Engineer: The surface this minibinder covers is a mostly helical patch, with neighbouring loops, on a nucleotidyltransferase family protein from Pseudoxanthomas.

The target is: MPTSALHAGLHDALPELARTFRDPWWIIGSAAMALAGIPDIVPQDIDVLCSRRDALRLREAWIDHVDAAYQPADDARFRSTFARFTHLPMPLEVMGGLEVMTAIGWQELDVRDDVRIDVGGHAVRIPTREDQRRILLAFGREKDLAKAARIPAASEHPHVA

The starting binder is: MTEEELRRHTAGLPPEERERRRQAWARRRARRRPFKPEFRRLLAAGDLAGADRVFDAFKAVPR

The predicted pose of the binder on its target:
């Protein structure tokens, strides 16, 4: 039940995202955590990471569905080619060319490793659990660190009793 | 908002109110109509800063 709106949203969105995007793209954030099987995650929206050009392509394709009143959280930590869309069972946010402020300045966020999840016959890519944790730690806000703590550490570190 | 989305949003309203909403929607759609081809033209030309500016103007069109 907690993921039924997510799956309905993805079912409606994925065919059009696949037709629109030409560069690599991923679902990230709470939606990706839920798709990865992290328990007790209730996504409030679908976060899509893509290239800046693909975000512009999606803005054009879905321009009639733009939530014009929505302003993303404007802090010194994030910038992207952004839009929020409201025609789906769950709101969808696109972040093109997302950059995160780090100790050495603005750095483009990458996804270093991913898996494919089937949703209603459409493949969607999400970062692996380990890469989702890395991304959340890189975001670094209190809520991101709390989310990262909910992702189990990689099993390559066995404890010898 | 498409015309079908408008019909869904207004389905529970009295007919006079539905028609008022449809007319307001049509006027806003008309004001917004030039932005789509301009956005597409700028994107095809690789003018990403121009495309951002047109997008901001599109969002600013009054309700």
């Amino acid at each position: 039940m907690p993921t039924s709106a997510l799956h309905a949203g993805l079912h409606d969105a994925l065919p059009e995202l696949a037709r629109t995007f030409r560069d690599p793209w991923w679902i990230i954030g709470s939606a990706a955590m839920a798709l990865a099987g992290i328990p007790d995650i209730v996504p409030q929206d679908i976060d899509v990471l893509c290239s800046r050009r693909d975000a512009l392509r999606l803005r054009e394709a879905w321009i009639d569905h733009v939530d014009a009143a929505y302003q993303p959280a404007d802090d010194a930590r994030f910038r992207s080619t952004f839009a929020r869309f409201t025609h789906l069972p769950m709101p969808l946010e696109v972040m093109g060319g997302l950059e995160v402020m780090t100790a050495i300045g603005w750095q483009e966020l990458d996804v270093r490793d991913d898996v494919r999840i089937d949703v209603g016959g459409h493949a969607v890519r999400i970062p692996t659990r380990e890469d989702q944790r890395r991304i959340l730690l890189a975001f670094g806000r209190e809520k991101d660190l709390a989310k990262a703590a909910r992702i189990p550490a990689a099993s390559e570190h066995p404890h010898v009793a | 908002m498409t015309e079908e989305e408008l019909r869904r949003h207004t389905a529970g309203l009295p007919p006079e109110e539905r028609e008022r909403r449809r007319q307001a929607w049509a006027r806003r759609r008309a004001r917004r109509r030039p932005f789509k081809p301009e956005f597409r033209r700028l994107l095809a030309a690789g003018d990403l800063a121009g495309a951002d500016r047109v997008f901001d103007a599109f969002k600013a069109v009054p309700r």

How do they meet?

Analyst: The binder's second and third helices cover target Leu56 and Ile63, with salt bridges to the surrounding Arg52, Arg59, Glu60 and Asp64. Its first helix reaches target His65 and His87. Nothing here is assayed; all structures and effects on binding are a model's predictions. Each candidate is compared with the template, the best design so far.

Engineer: Would p.Gly46Tyr be expected to raise or lower binding?

Analyst: Lower it, most likely. Binder Gly46 sits in a loop, grazing target Arg53. The candidate cannot be placed reliably, but the loop may need glycine's small size or flexibility.

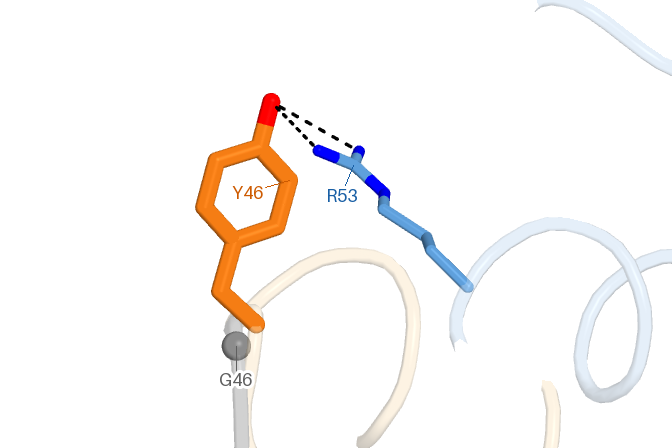
Binder change p.Gly46Tyr beside target Arg53, with the old side chain gray, the new one orange and target residues blue. Each close-up shows one of several predicted models, with close polar atoms joined by dashes; the discussion ignores those that don't recur across predictions.

Engineer: Does p.Glu5Asn bring stronger predicted binding?

Analyst: No, predicted binding weakens. In the first helix, binder Glu5 hydrogen-bonds to target His65 and rests against His87. Asparagine may be too short to do likewise, though its placement is uncertain.

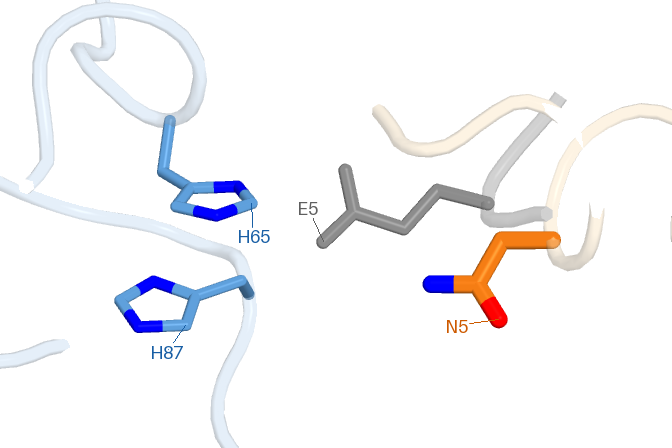
p.Glu5Asn laid onto the template's pose, near target His65 and His87.

Engineer: Is p.Arg40Glu an upgrade or a downgrade?

Analyst: A predicted downgrade. Binder Arg40, in the second helix, forms a salt bridge with target Glu60. No dependable arrangement emerges for glutamate, which would presumably turn that attraction into repulsion.

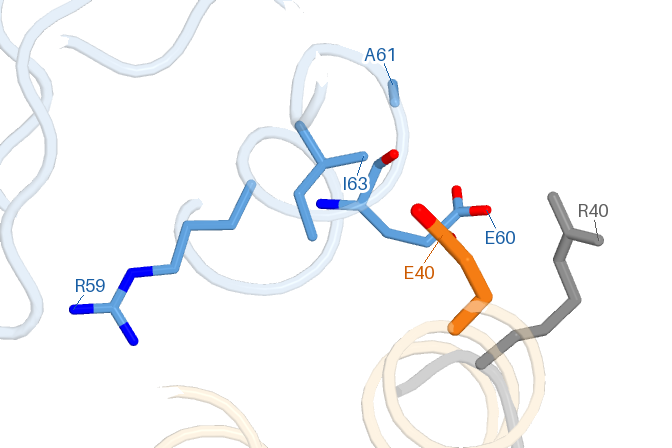
p.Arg40Glu laid onto the template's pose, near target Arg59, Glu60 and Ile63.

Engineer: Should p.Phe39Glu + p.Leu43Tyr raise or lower binding?

Analyst: Lower it, the model predicts. On the binder's second helix, Phe39 lies against target Leu56, Arg59 and Glu60, and Leu43 against Leu56 and Arg57. Adding charge and bulk could spoil this packing, but the new geometry is unresolved and neither change can be blamed alone.

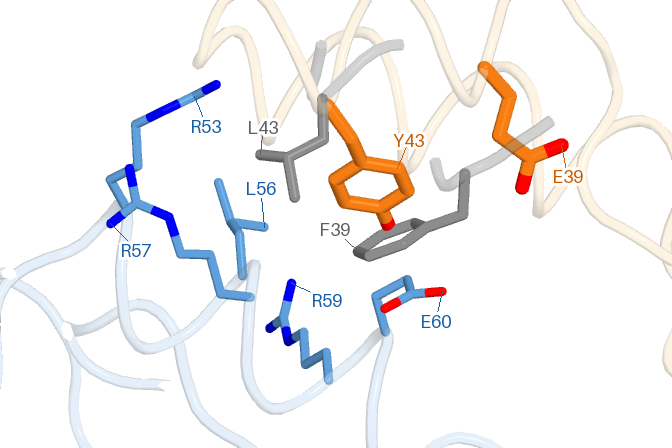
p.Phe39Glu + p.Leu43Tyr laid onto the template's pose, near target Leu56, Arg57 and Glu60.

Engineer: Does p.Lys36Asp strengthen modelled binding?

Analyst: No, it weakens it. Binder Lys36, also in the second helix, touches target Ile63 and pairs with Asp64. The candidate's fit is uncertain; an acid facing another acid is a plausible cause.

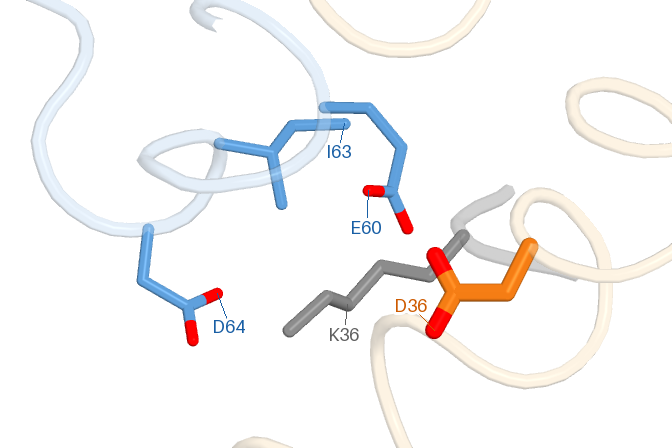
p.Lys36Asp beside target Glu60, Ile63 and Asp64.

Engineer: Is p.Glu5Met an upgrade or a downgrade?

Analyst: A computed downgrade, with no trustworthy placement. Methionine is a poor substitute in the hydrogen bond to target His65. Together with asparagine, it suggests this template benefits from glutamate's combination of reach and charge.

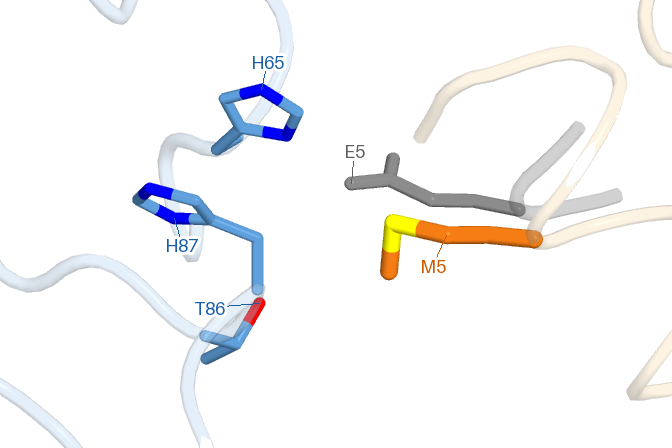
p.Glu5Met laid onto the template's pose, near target His65, Thr86 and His87.

Engineer: Which way would p.Leu48Phe be expected to move binding?

Analyst: Down, most likely. Binder Leu48, in the third helix, nestles against target Arg52 and Leu56. A rigid ring may fit poorly there, although the model settles on no clear arrangement.

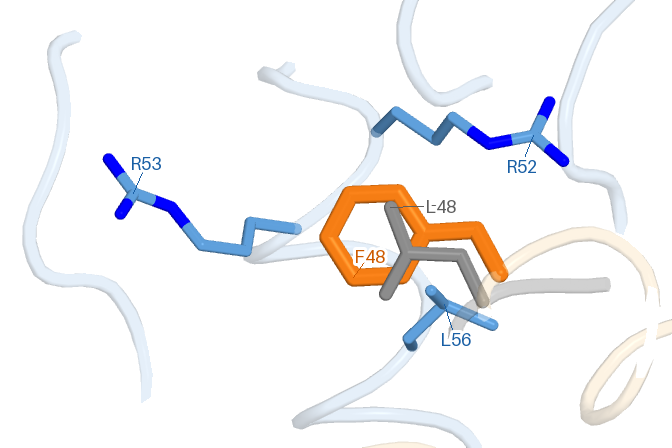
p.Leu48Phe beside target Arg52, Arg53 and Leu56.

Engineer: Does p.Phe55Tyr + p.Lys59Ala give stronger binding?

Analyst: No, predicted binding weakens. In the third helix, binder Phe55 contacts target Arg59 and Val66, while binder Lys59 meets target Ala68. Burying a hydroxyl or shortening the lysine could each cost something, but the changes come together and their new contacts are unknown.

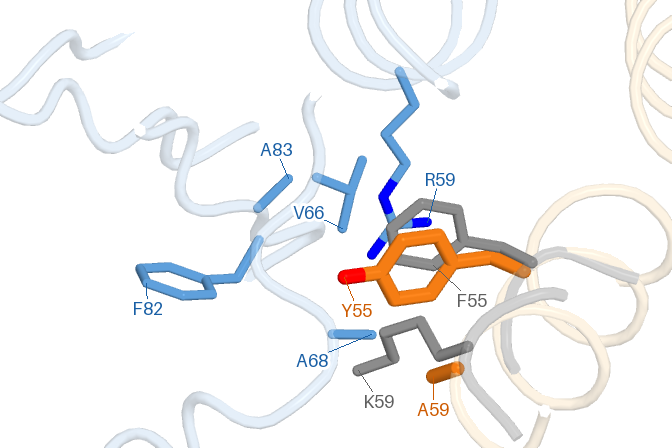
p.Phe55Tyr + p.Lys59Ala beside target Arg59, Val66 and Ala68.

Engineer: Is p.Arg32Trp an upgrade or a downgrade?

Analyst: A large predicted upgrade, and it becomes the template. Binder Arg32, in the second helix, only brushes target Ala68, whereas tryptophan lies against Glu60 and Ile63. Its broad ring probably buries more nonpolar surface. The binder also shifts: its His9 gains packing and a hydrogen bond with target His87, while its Met1 and Glu5 lose their hydrogen bonds and its Lys36 leaves target Ile63.

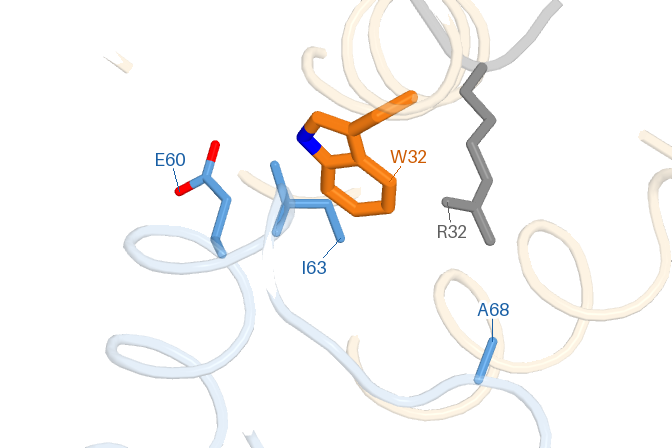
p.Arg32Trp beside target Glu60, Ile63 and Ala68.

Engineer: Would p.His9Asn raise or lower predicted binding?

Analyst: Neither; it stays about level, and the template stands. Asparagine, in the binder's first helix, still touches target His87 but loses the hydrogen bond to its backbone. Binder Arg29 gains contact with target Asp64, perhaps compensating.

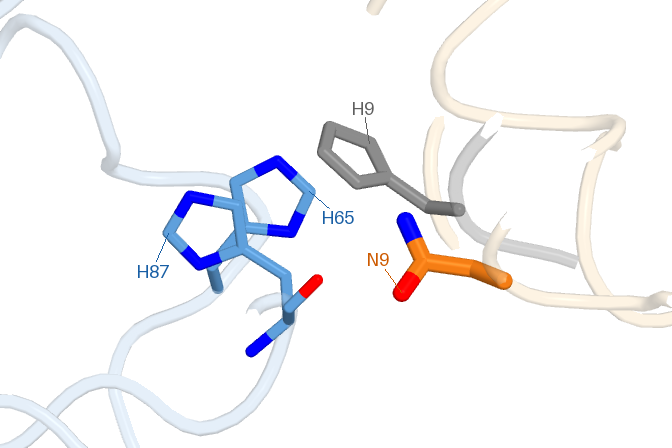
p.His9Asn beside target His65 and His87.

Engineer: Does p.Leu43Gln bring stronger binding?

Analyst: No, computed binding weakens sharply. Binder Leu43 covers target Leu56, and the candidate has no reliable fit. A polar amide is probably a poor partner for that hydrophobic side chain.

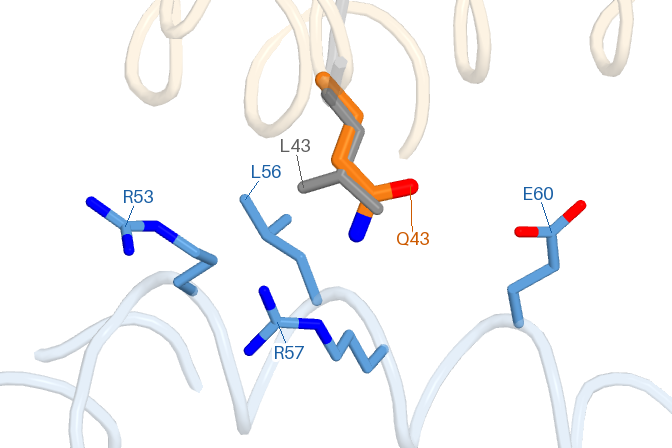
p.Leu43Gln beside target Arg53, Leu56 and Arg57.

Engineer: Is p.Leu48Glu an upgrade or a downgrade?

Analyst: Neither; a predicted sideways move, so leucine stays. Glutamate keeps the contacts with target Arg52, Arg53 and Leu56, though binder Asp52 loses its bridge to target Arg52. Given phenylalanine's result on the earlier template, shape may matter more here than hydrophobicity.

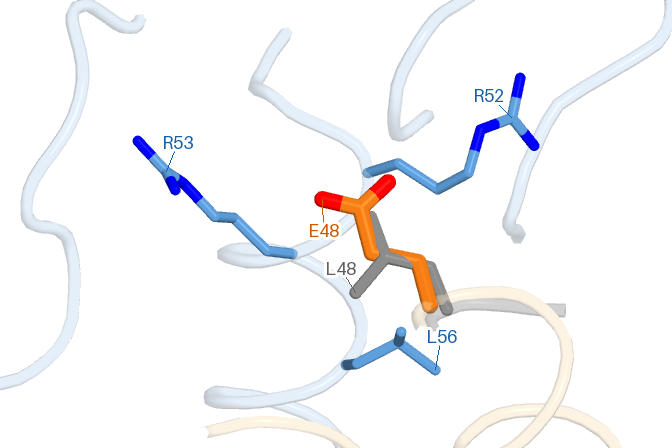
p.Leu48Glu beside target Arg52, Arg53 and Leu56.

Engineer: Would p.Phe39Ile be expected to raise or lower binding?

Analyst: Lower it greatly. In this template, binder Phe39 spans target Leu56 and Glu60. Isoleucine yields no convincing placement, suggesting that hydrophobicity cannot replace the ring's reach and flat shape.

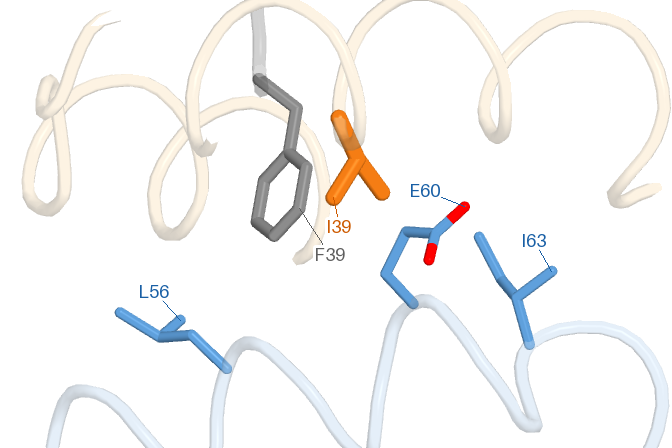
p.Phe39Ile beside target Leu56, Glu60 and Ile63.

Engineer: Does p.Leu43Glu + p.Asp52Phe strengthen binding?

Analyst: No, predicted binding is far weaker, and the geometry is unresolved. Both original binder residues touch target Leu56, and Asp52, in the third helix, bridges to target Arg52 and Arg59. The glutamine result makes losing Leu43 a suspect, but phenylalanine's share is unknown.

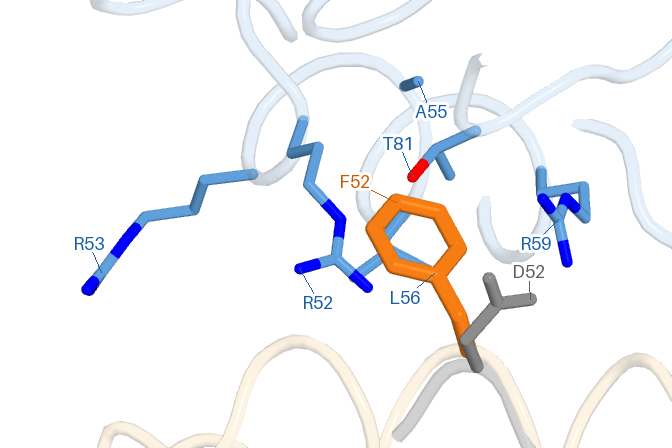
p.Asp52Phe laid onto the template's pose, near target Arg52, Leu56 and Arg59.

Engineer: Is p.Ala49Asp + p.Asp52Val an upgrade or a downgrade?

Analyst: A modelled upgrade, and both changes enter the template. In the third helix, binder Ala49 hardly reaches target Arg52, whereas aspartate forms a salt bridge with it. Binder Val52 gives up the old bridges but keeps contact with target Leu56. Elsewhere, binder Lys59 regains target Ala68, and binder His9 loses its hydrogen bond. The pair may divide charge pairing and nonpolar packing more effectively, though neither earns the credit alone.

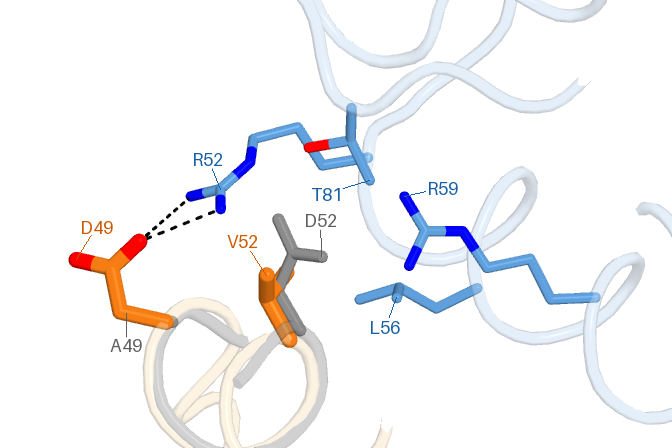
p.Ala49Asp + p.Asp52Val beside target Arg52, Leu56 and Arg59.

Engineer: Would p.Arg28Gln be expected to raise or lower binding?

Analyst: Raise it, most likely, and it joins the template. Binder Arg28, in the second helix, hydrogen-bonds to the backbone of target Ile63 and Val66. Glutamine keeps those bonds and replaces packing against Asp64 with a bond to its backbone, so a compact amide may suit this stretch better. Binder His9 also recovers its hydrogen bond, Leu43 trades target Arg53 for Arg57, and binder Trp32 leaves target Glu60.

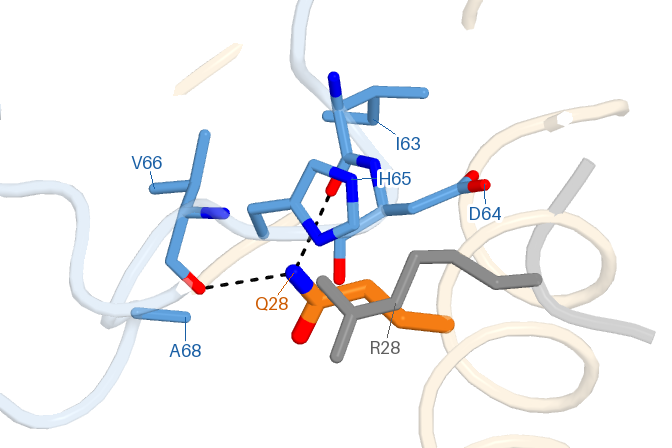
p.Arg28Gln beside target Ile63, Asp64 and Val66.

Engineer: Does p.His9Arg bring stronger binding?

Analyst: No; predicted binding roughly matches the template, which is kept. Arginine preserves the contacts with target His87, and both it and binder Arg8 gain salt bridges to target Asp12. Binder Trp32 gains a hydrogen bond to target Glu60, while binder Leu43 loses target Arg57. These contacts do not explain the level result.

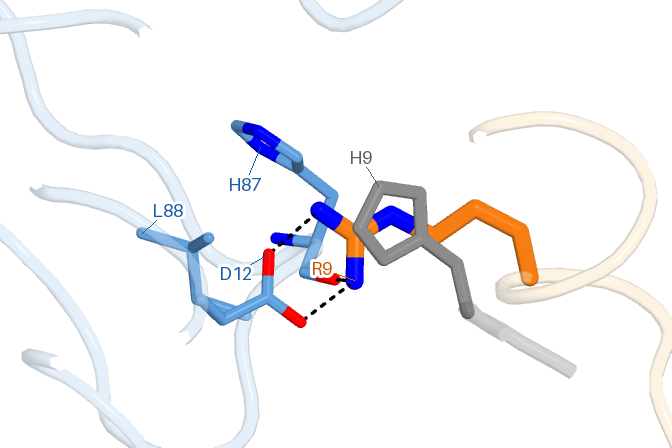
p.His9Arg beside target Asp12, His87 and Leu88.

Engineer: Is p.Phe39Val an upgrade or a downgrade?

Analyst: A predicted downgrade. Valine touches target Glu60 but no longer reaches Leu56, although binder Phe55 now contacts both. Binder Trp25 loses target Asp64 and His65, and binder Gln28 loses its bond to target Ile63. The ring at position 39 seems to help seat the whole helix.

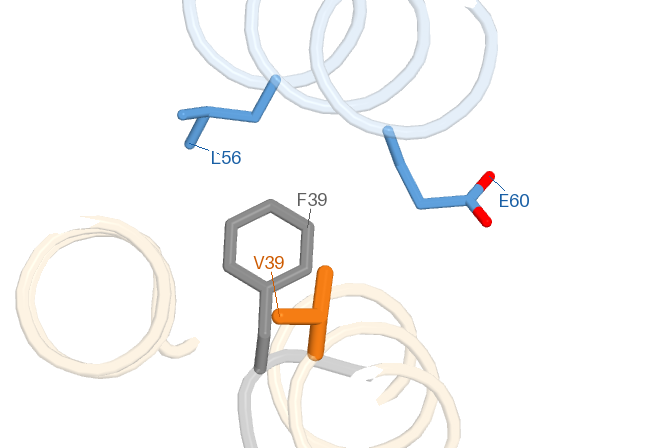
p.Phe39Val beside target Leu56 and Glu60.

Engineer: Which design ranks highest overall?

Analyst: The one carrying p.Arg28Gln + p.Arg32Trp + p.Ala49Asp + p.Asp52Val. It has a confidently modelled interface and is predicted to bind far better than the start.

Its sequence is: MTEEELRRHTAGLPPEERERRRQAWARQRARWRPFKPEFRRLLAAGDLDGAVRVFDAFKAVPR

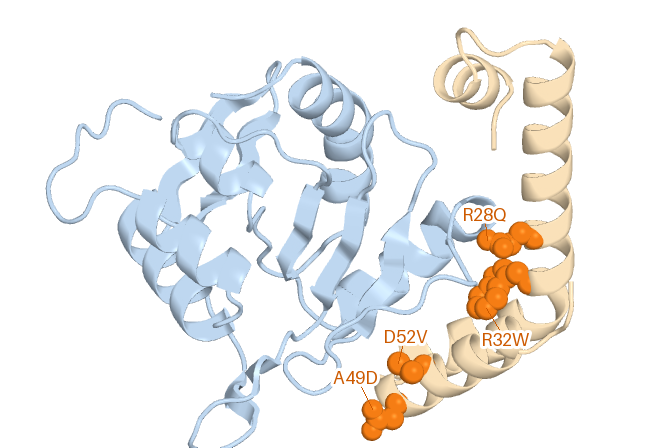
The final complex, with the target pale blue, the binder pale orange and side chains that differ from the start as orange spheres.

Engineer: What does this target want from a binder?

Analyst: The predictions favor hydrophobic cover over target Leu56 and Ile63: tryptophan at binder position 32, phenylalanine at 39 and leucine at 43, with Phe55 and Phe58 alongside. Around that core, they favor binder Gln28 against the target backbone, binder Arg40 opposite target Glu60, and the binder pair Asp49 and Val52 facing target Arg52 and Leu56. Binder position 9 tolerates asparagine or arginine, and 48 tolerates glutamate, without clear gain.

They disfavor smaller branched residues at binder position 39 and polar ones at 43. On the starting template, they also disfavor acids at 36 or 40, aromatic rings at 46 or 48, and asparagine or methionine in place of Glu5.